Scientist: The target is a DUF4440 domain-containing protein from Cytophagales: MKKILILALSLIIGQTALAQNTKADVEALERKRFAAQVSKDFDFLEKVFADDLVYTHSSGKQDNKQAYIQSIRDGKSVYDKIDVEEIIVRDYGKTAVVNGKVTITQGTASGKPTILPLRYTVVYNKNGKKGWQLNTWQSLKLVN

The starting nanobody, numbered sequentially: EVQLVESGGGLVQAGGSLRLSCVASGINSNIDYMAWYRQPPGNERDWVATIADGRTLYADSVKGRFTVSRDNAKNTLYLQMNSLEPEDTATYYCWDIVNQIWGQGTLVTVSS

Predicted complex (target, then binder):
Amino acid sequence: MKKILILALSLIIGQTALAQNTKADVEALERKRFAAQVSKDFDFLEKVFADDLVYTHSSGKQDNKQAYIQSIRDGKSVYDKIDVEEIIVRDYGKTAVVNGKVTITQGTASGKPTILPLRYTVVYNKNGKKGWQLNTWQSLKLVN
Amino acid sequence: EVQLVESGGGLVQAGGSLRLSCVASGINSNIDYMAWYRQPPGNERDWVATIADGRTLYADSVKGRFTVSRDNAKNTLYLQMNSLEPEDTATYYCWDIVNQIWGQGTLVTVSS
């Protein structure tokens, strides 16, 4: 009876003490994801985006995973630079919500670059062996 | 595939210092998005520190005593541990956040 109680207590402690820091891991993945969009690291983008991704651009246009990644390959989505100004991760267990602020520089090759300041929300879910994956991006242009 | 090998653990007296190393190898390995965790005897694995694209974060229990650094030429992550306390006794692991791979761990024992 005492040995069974110790085992049960150990399992409870293990589940409540989580082996990983969700906030730190998800922030790191989010920063890598922005860097991957700039560098066109498609191997990472294919891994970090969930198969059911909904990517809502600040224009209101929505892409699925395949369409969004293809838009980067085709030069329709261009990220010359992404300056990360704010990342706040909120941990809900198997789900993490990120609220952030970035400034995107686009169109440097045209000679007239566009500066696009955004607030955004993303959702990451922990998907078993695949780890944390981004399933939702939604952004708003900052205006004043 | 990516592999992580920790080293530098050992026995040290309270108040002492120790530097751990984590060497990353394999195709597409890098040390830009890494973390240190530790598992005290009989307990679960706890987060210690993270480095992500040059930004560092520390658990409150180690802040001011532990420092993460890197040598990109050696593809090696370091954990400098100063002012060690008996409560720092644990197996220390490096964690590759991008590839989601653990190292095998290195034991640190801090005697009073």

Colleague: All structures and binding outcomes here are computed, not measured.

Scientist: The binder's Y33, in CDR1, packs against the target's helical A28, R31 and K32, while N99 in CDR3 grazes target K47. Is the target predicted to be bound less tightly after Y33S with N99D?

Colleague: Yes, far less tightly, the prediction says. No reliable pose emerges. Serine gives up the ring's packing surface, but either substitution could be responsible.

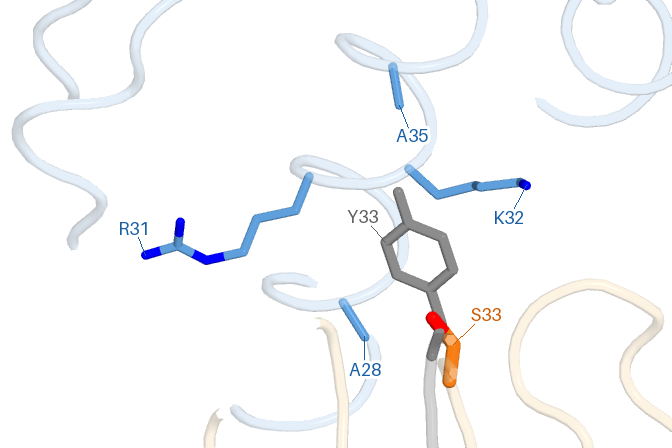
Y33S beside target A28, R31, K32 and A35, with the old side chain gray, the new orange and the target's residues blue. These views use one predicted model apiece and draw its polar contacts as dashes; some don't hold up in repeat predictions, and the text doesn't count them.

Scientist: In CDR2, A52 touches target A28, and R55 pairs with target E27 while lying against R31. Is A52N with R55L predicted to bind weaker than the incumbent, or stronger?

Colleague: Much weaker, most likely. The model cannot place it confidently. Asparagine may crowd A28, and leucine cannot form the salt bridge; their effects aren't separable here.

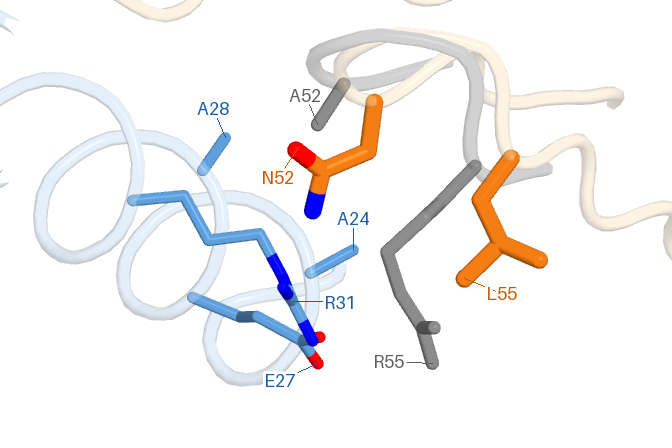
A52N and R55L near target A24, E27, A28 and R31.

Scientist: Rate Y33F with N99D, again changing the ring on the target helix and the asparagine near target K47.

Colleague: Very harmful to predicted binding, with no dependable pose. Keeping the ring doesn't rescue it, so the missing hydroxyl, the shared N99D, or both may matter.

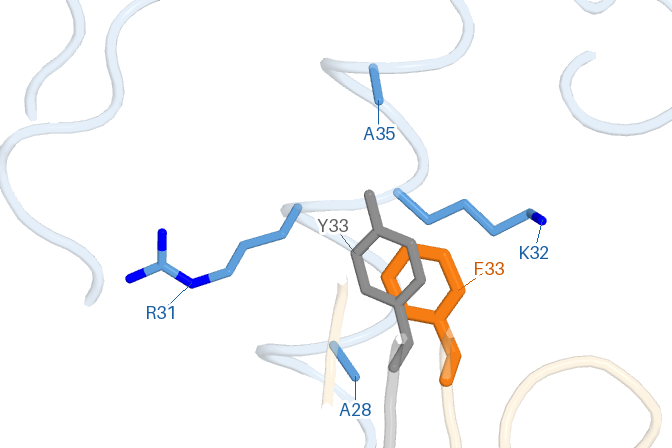
Y33F beside target A28, R31, K32 and A35.

Scientist: V98 in CDR3 rests on target K32 and F44. Can I order V98I without worrying about losing predicted binding?

Colleague: No, binding is expected to drop. The pose becomes uncertain, suggesting little room for an extra carbon.

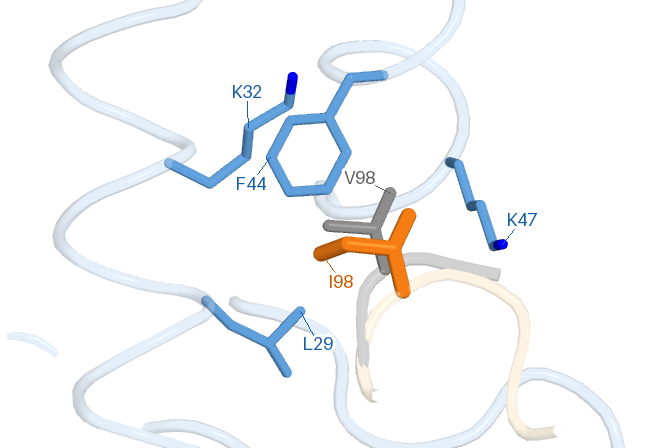
V98I near target L29, K32, F44 and K47.

Scientist: Neither S29 nor I31 in CDR1 steadily touches the target. Will S29A with I31V loosen the modelled binding?

Colleague: No, predicted binding tightens, making this the incumbent. Neither new residue makes steady contact. In the framework, Y37 trades its hydrogen bond to target N21 for packing and W47 takes Y37's place against target Q20, while CDR2's T50 leaves target A24. Those shifts don't clearly explain the gain.

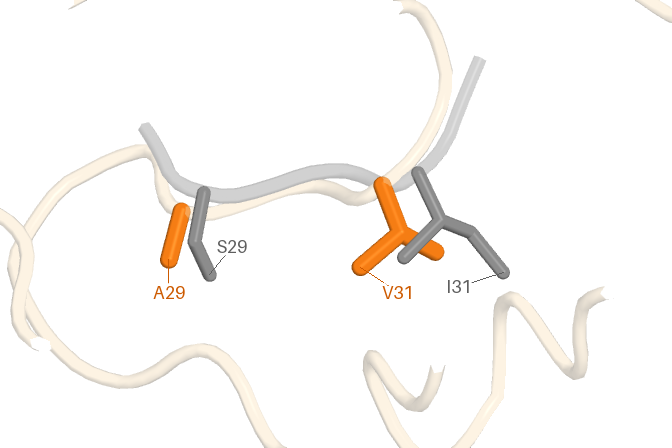
S29A and I31V, with no target residue close enough to draw.

Scientist: Between them, N30 also lacks a steady contact. Would N30D be expected to bind weaker or stronger?

Colleague: Stronger, by the prediction, and it is carried forward. D30 forms a salt bridge with target K32, and binder N99 gains a hydrogen bond to target K47. A negative charge plausibly suits this lysine-bearing patch.

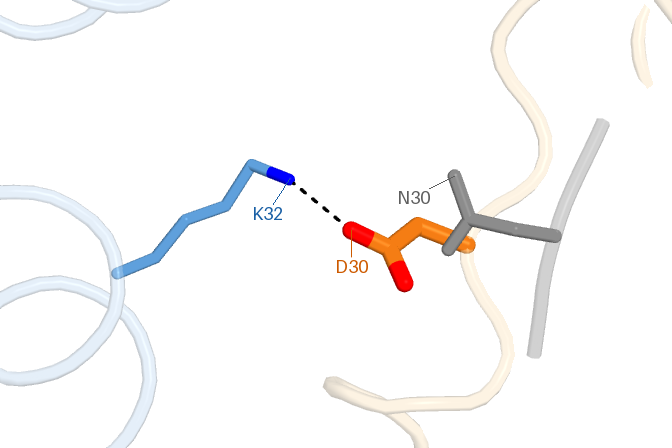
N30D beside target K32.

Scientist: Rate T50R, in CDR2, where threonine tends to sit against target A24.

Colleague: Very harmful, most likely. No convincing complex forms in the model. A long, charged arginine probably cannot fit against that small, nonpolar alanine.

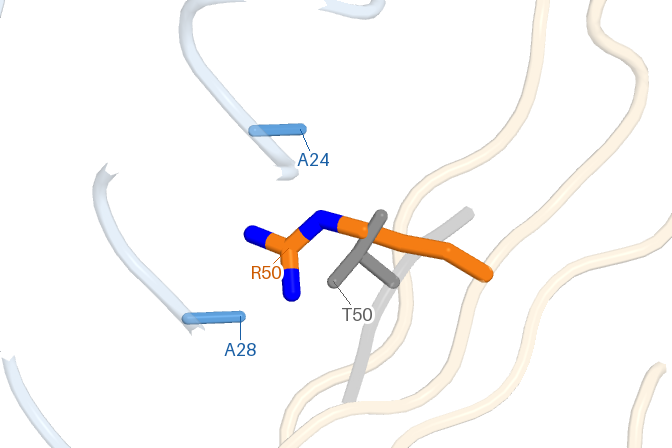
T50R near target A24 and A28.

Scientist: D30 pairs with target K32. Can I safely order D30F?

Colleague: No, computed binding falls sharply. Phenylalanine finds no steady partner, the pose shifts, and binder Y33 and V98 lose target R31 and K32 respectively. The position seems to favor charge over greasy bulk.

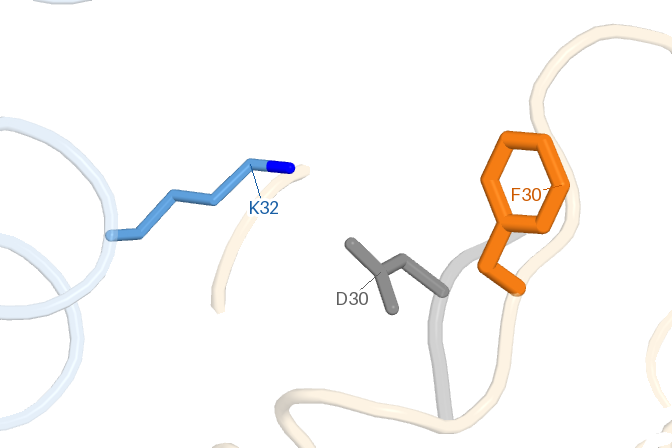
D30F beside target K32.

Scientist: In CDR2, D53 has no steady contact and L57 leans on target A24. Is D53S with L57A expected to weaken binding?

Colleague: Yes, that is the prediction. Neither replacement holds a contact, and the binder's Y33, R55 and N99 lose their links to target R31, E27 and K47 respectively. Shortening L57 may remove support, though D53S could contribute.

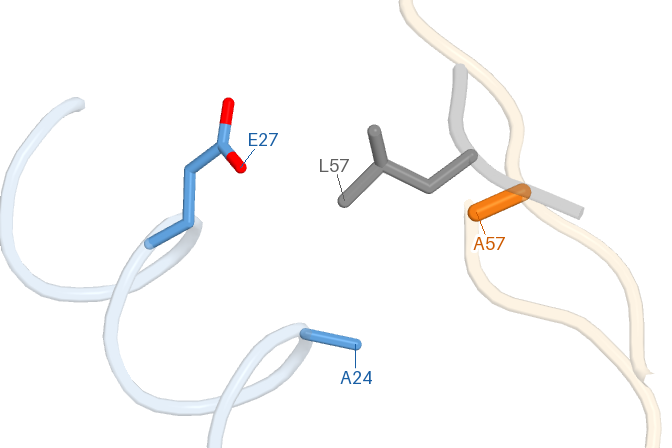
L57A near target A24 and E27.

Scientist: Take R55, against target E27 and R31, and L57, against target A24. Is R55L with L57I predicted to bind weaker or stronger?

Colleague: Stronger, as modelled; this becomes the incumbent. L55 still packs on R31, and I57 just brushes E27. Removing repulsion between the arginines may outweigh the lost salt bridge, although I57 could share the credit. It also makes A52N the likelier culprit in the earlier pairing.

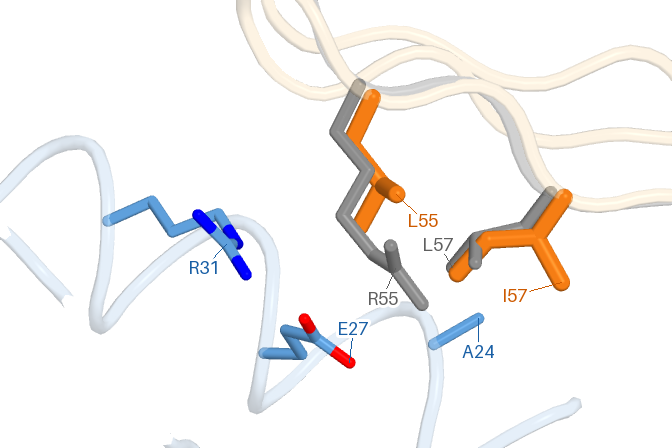
R55L and L57I near target A24, E27 and R31.

Scientist: Rate D30N, restoring the original residue in place of the partner of target K32.

Colleague: Harmful, most likely. The salt bridge disappears, and a new hydrogen bond from binder V98's backbone to target K47 doesn't compensate. Asparagine resembles aspartate in size, which points to charge as the useful feature.

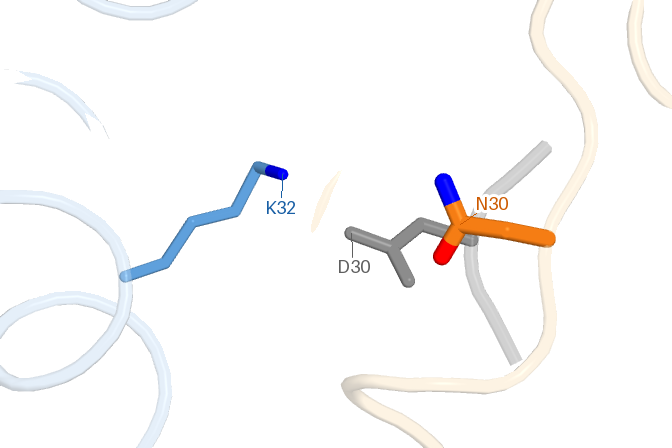
D30N beside target K32.

Scientist: Y33 still covers target A28, R31 and K32. Can I order Y33M without losing predicted binding?

Colleague: No, expect a large drop. Methionine reaches target A28, L29 and K32 but misses R31. The pose moves, breaking D30's salt bridge and packing by binder T50 and V98. A flexible chain apparently substitutes poorly for tyrosine's flat ring.

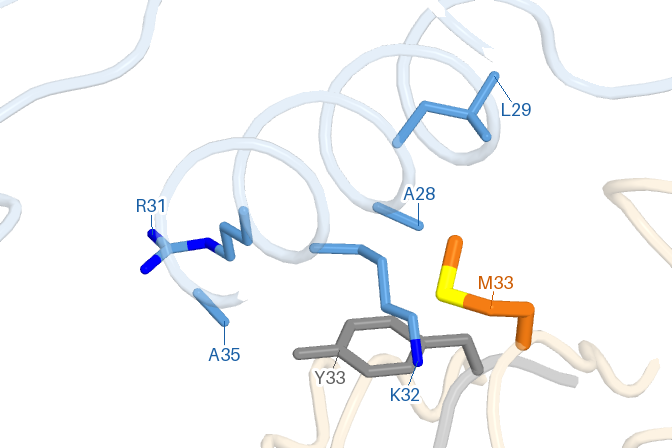
Y33M among target A28, L29, R31, K32 and A35.

Scientist: Will computed binding loosen after Y33A with I57K, replacing that same ring and the isoleucine brushing target E27?

Colleague: Yes, it is predicted to loosen. A33 only grazes target K32. New salt bridges, from binder K57 to target E27 and binder D32 to target K32, may partly offset the lost packing, but the substitutions aren't isolated.

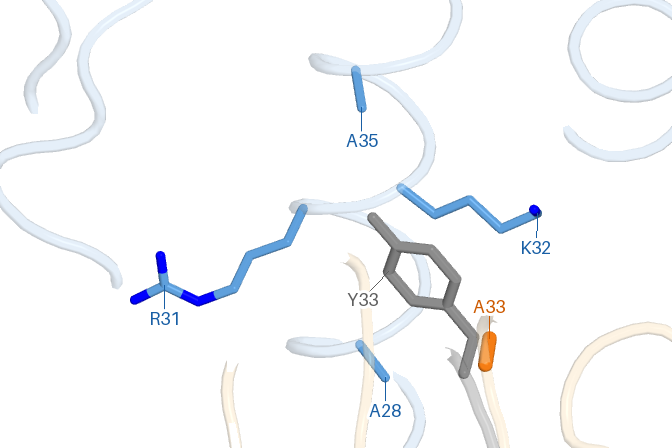
Y33A near target A28, R31, K32 and A35.

Scientist: D53 still has no steady partner on the target. Would D53G be predicted to bind weaker or stronger?

Colleague: Stronger, the prediction says, giving a new incumbent. Glycine makes no steady contact either, so contacts don't explain it. Perhaps its backbone freedom helps CDR2 settle.

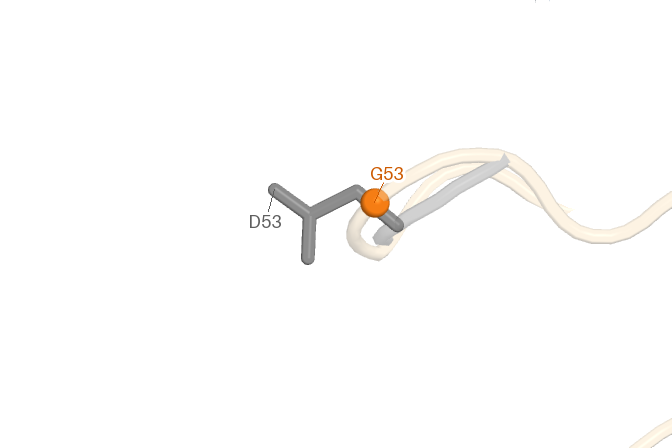
D53G, with no target residue close enough to draw.

Scientist: A52 sits on target A28, and N99 barely meets target K47. Rate A52Q with N99E.

Colleague: Very harmful to predicted binding. Yet Q52 hydrogen-bonds to target E27 and A28's backbone, packing on both and R31, while E99 forms a salt bridge with K47. The contacts don't account for the loss; crowding or the cost of burying polar groups might.

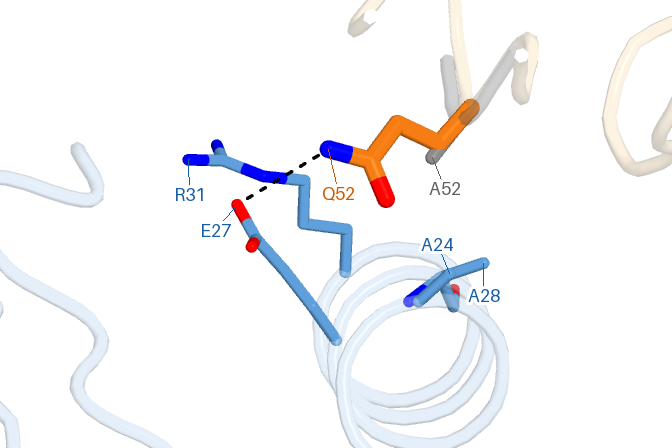
A52Q near target A24, E27, A28 and R31.

Scientist: In CDR3, V98 now touches target K32, F44 and K47, and Q100 touches the target's strand residue G131. Can I safely order V98D with Q100V?

Colleague: No, modelled binding drops steeply, and no trustworthy pose remains. Despite the nearby lysines, a carboxylate probably sits badly against F44, though Q100V may also hurt.

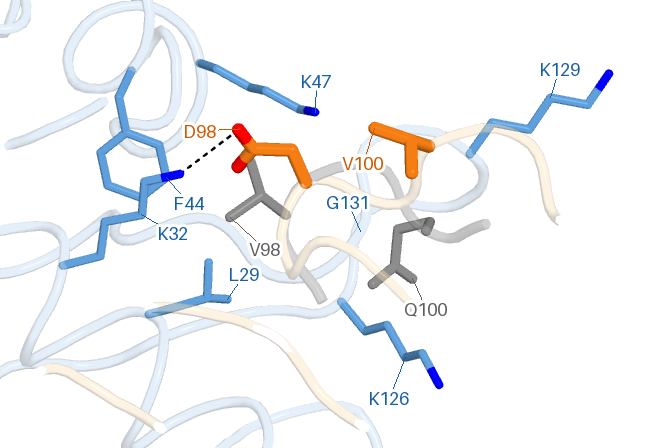
V98D and Q100V near target L29, K32, F44, K47, K126, K129 and G131.

Scientist: L55 lies against target R31. Is the target expected to be bound less tightly after L55F?

Colleague: No, about equally tightly in the prediction, so the incumbent stays. F55 covers target E27 and R31, and binder I57 gains target A24, but binder Y33 and I97 lose target A28. The changes seem to cancel.

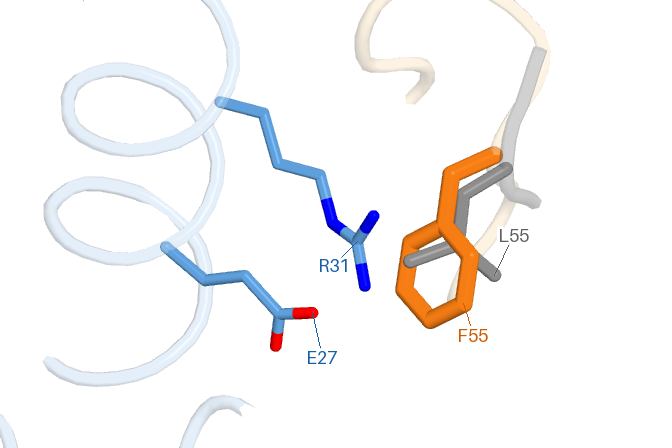
L55F beside target E27 and R31.

Scientist: Which design is best overall?

Colleague: The one carrying S29A, N30D, I31V, D53G, R55L and L57I, predicted to bind far better than the start, with a confidently modelled interface: EVQLVESGGGLVQAGGSLRLSCVASGINADVDYMAWYRQPPGNERDWVATIAGGLTIYADSVKGRFTVSRDNAKNTLYLQMNSLEPEDTATYYCWDIVNQIWGQGTLVTVSS

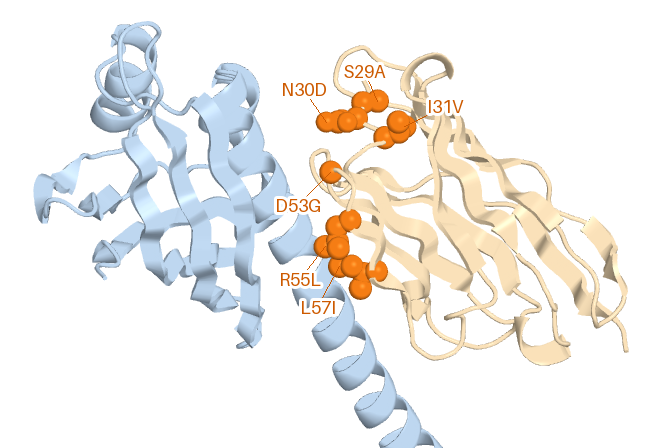
The final complex, target pale blue and binder pale orange, with side chains that differ from the start as orange spheres.

Scientist: What does this target want from a binder?

Colleague: The predictions favor close packing along its helix from A24 to K32. Binder Y33 covers A28, R31 and K32; W47 and compact T50 meet A24; and small A52 meets A28. In CDR3, I97 packs on target D25, A28 and L29, W95 hydrogen-bonds to D25, V98 fits against K32, F44 and K47, and Q100 touches G131.

They also favor aspartate at binder position 30 facing target K32, leucine or phenylalanine at 55 against target R31, and glycine at 53. They argue against replacing Y33, removing the charge at 30, or enlarging T50 or V98. Larger polar residues at 52 and acids at 98 or 99 look risky too, though those appear only in paired substitutions.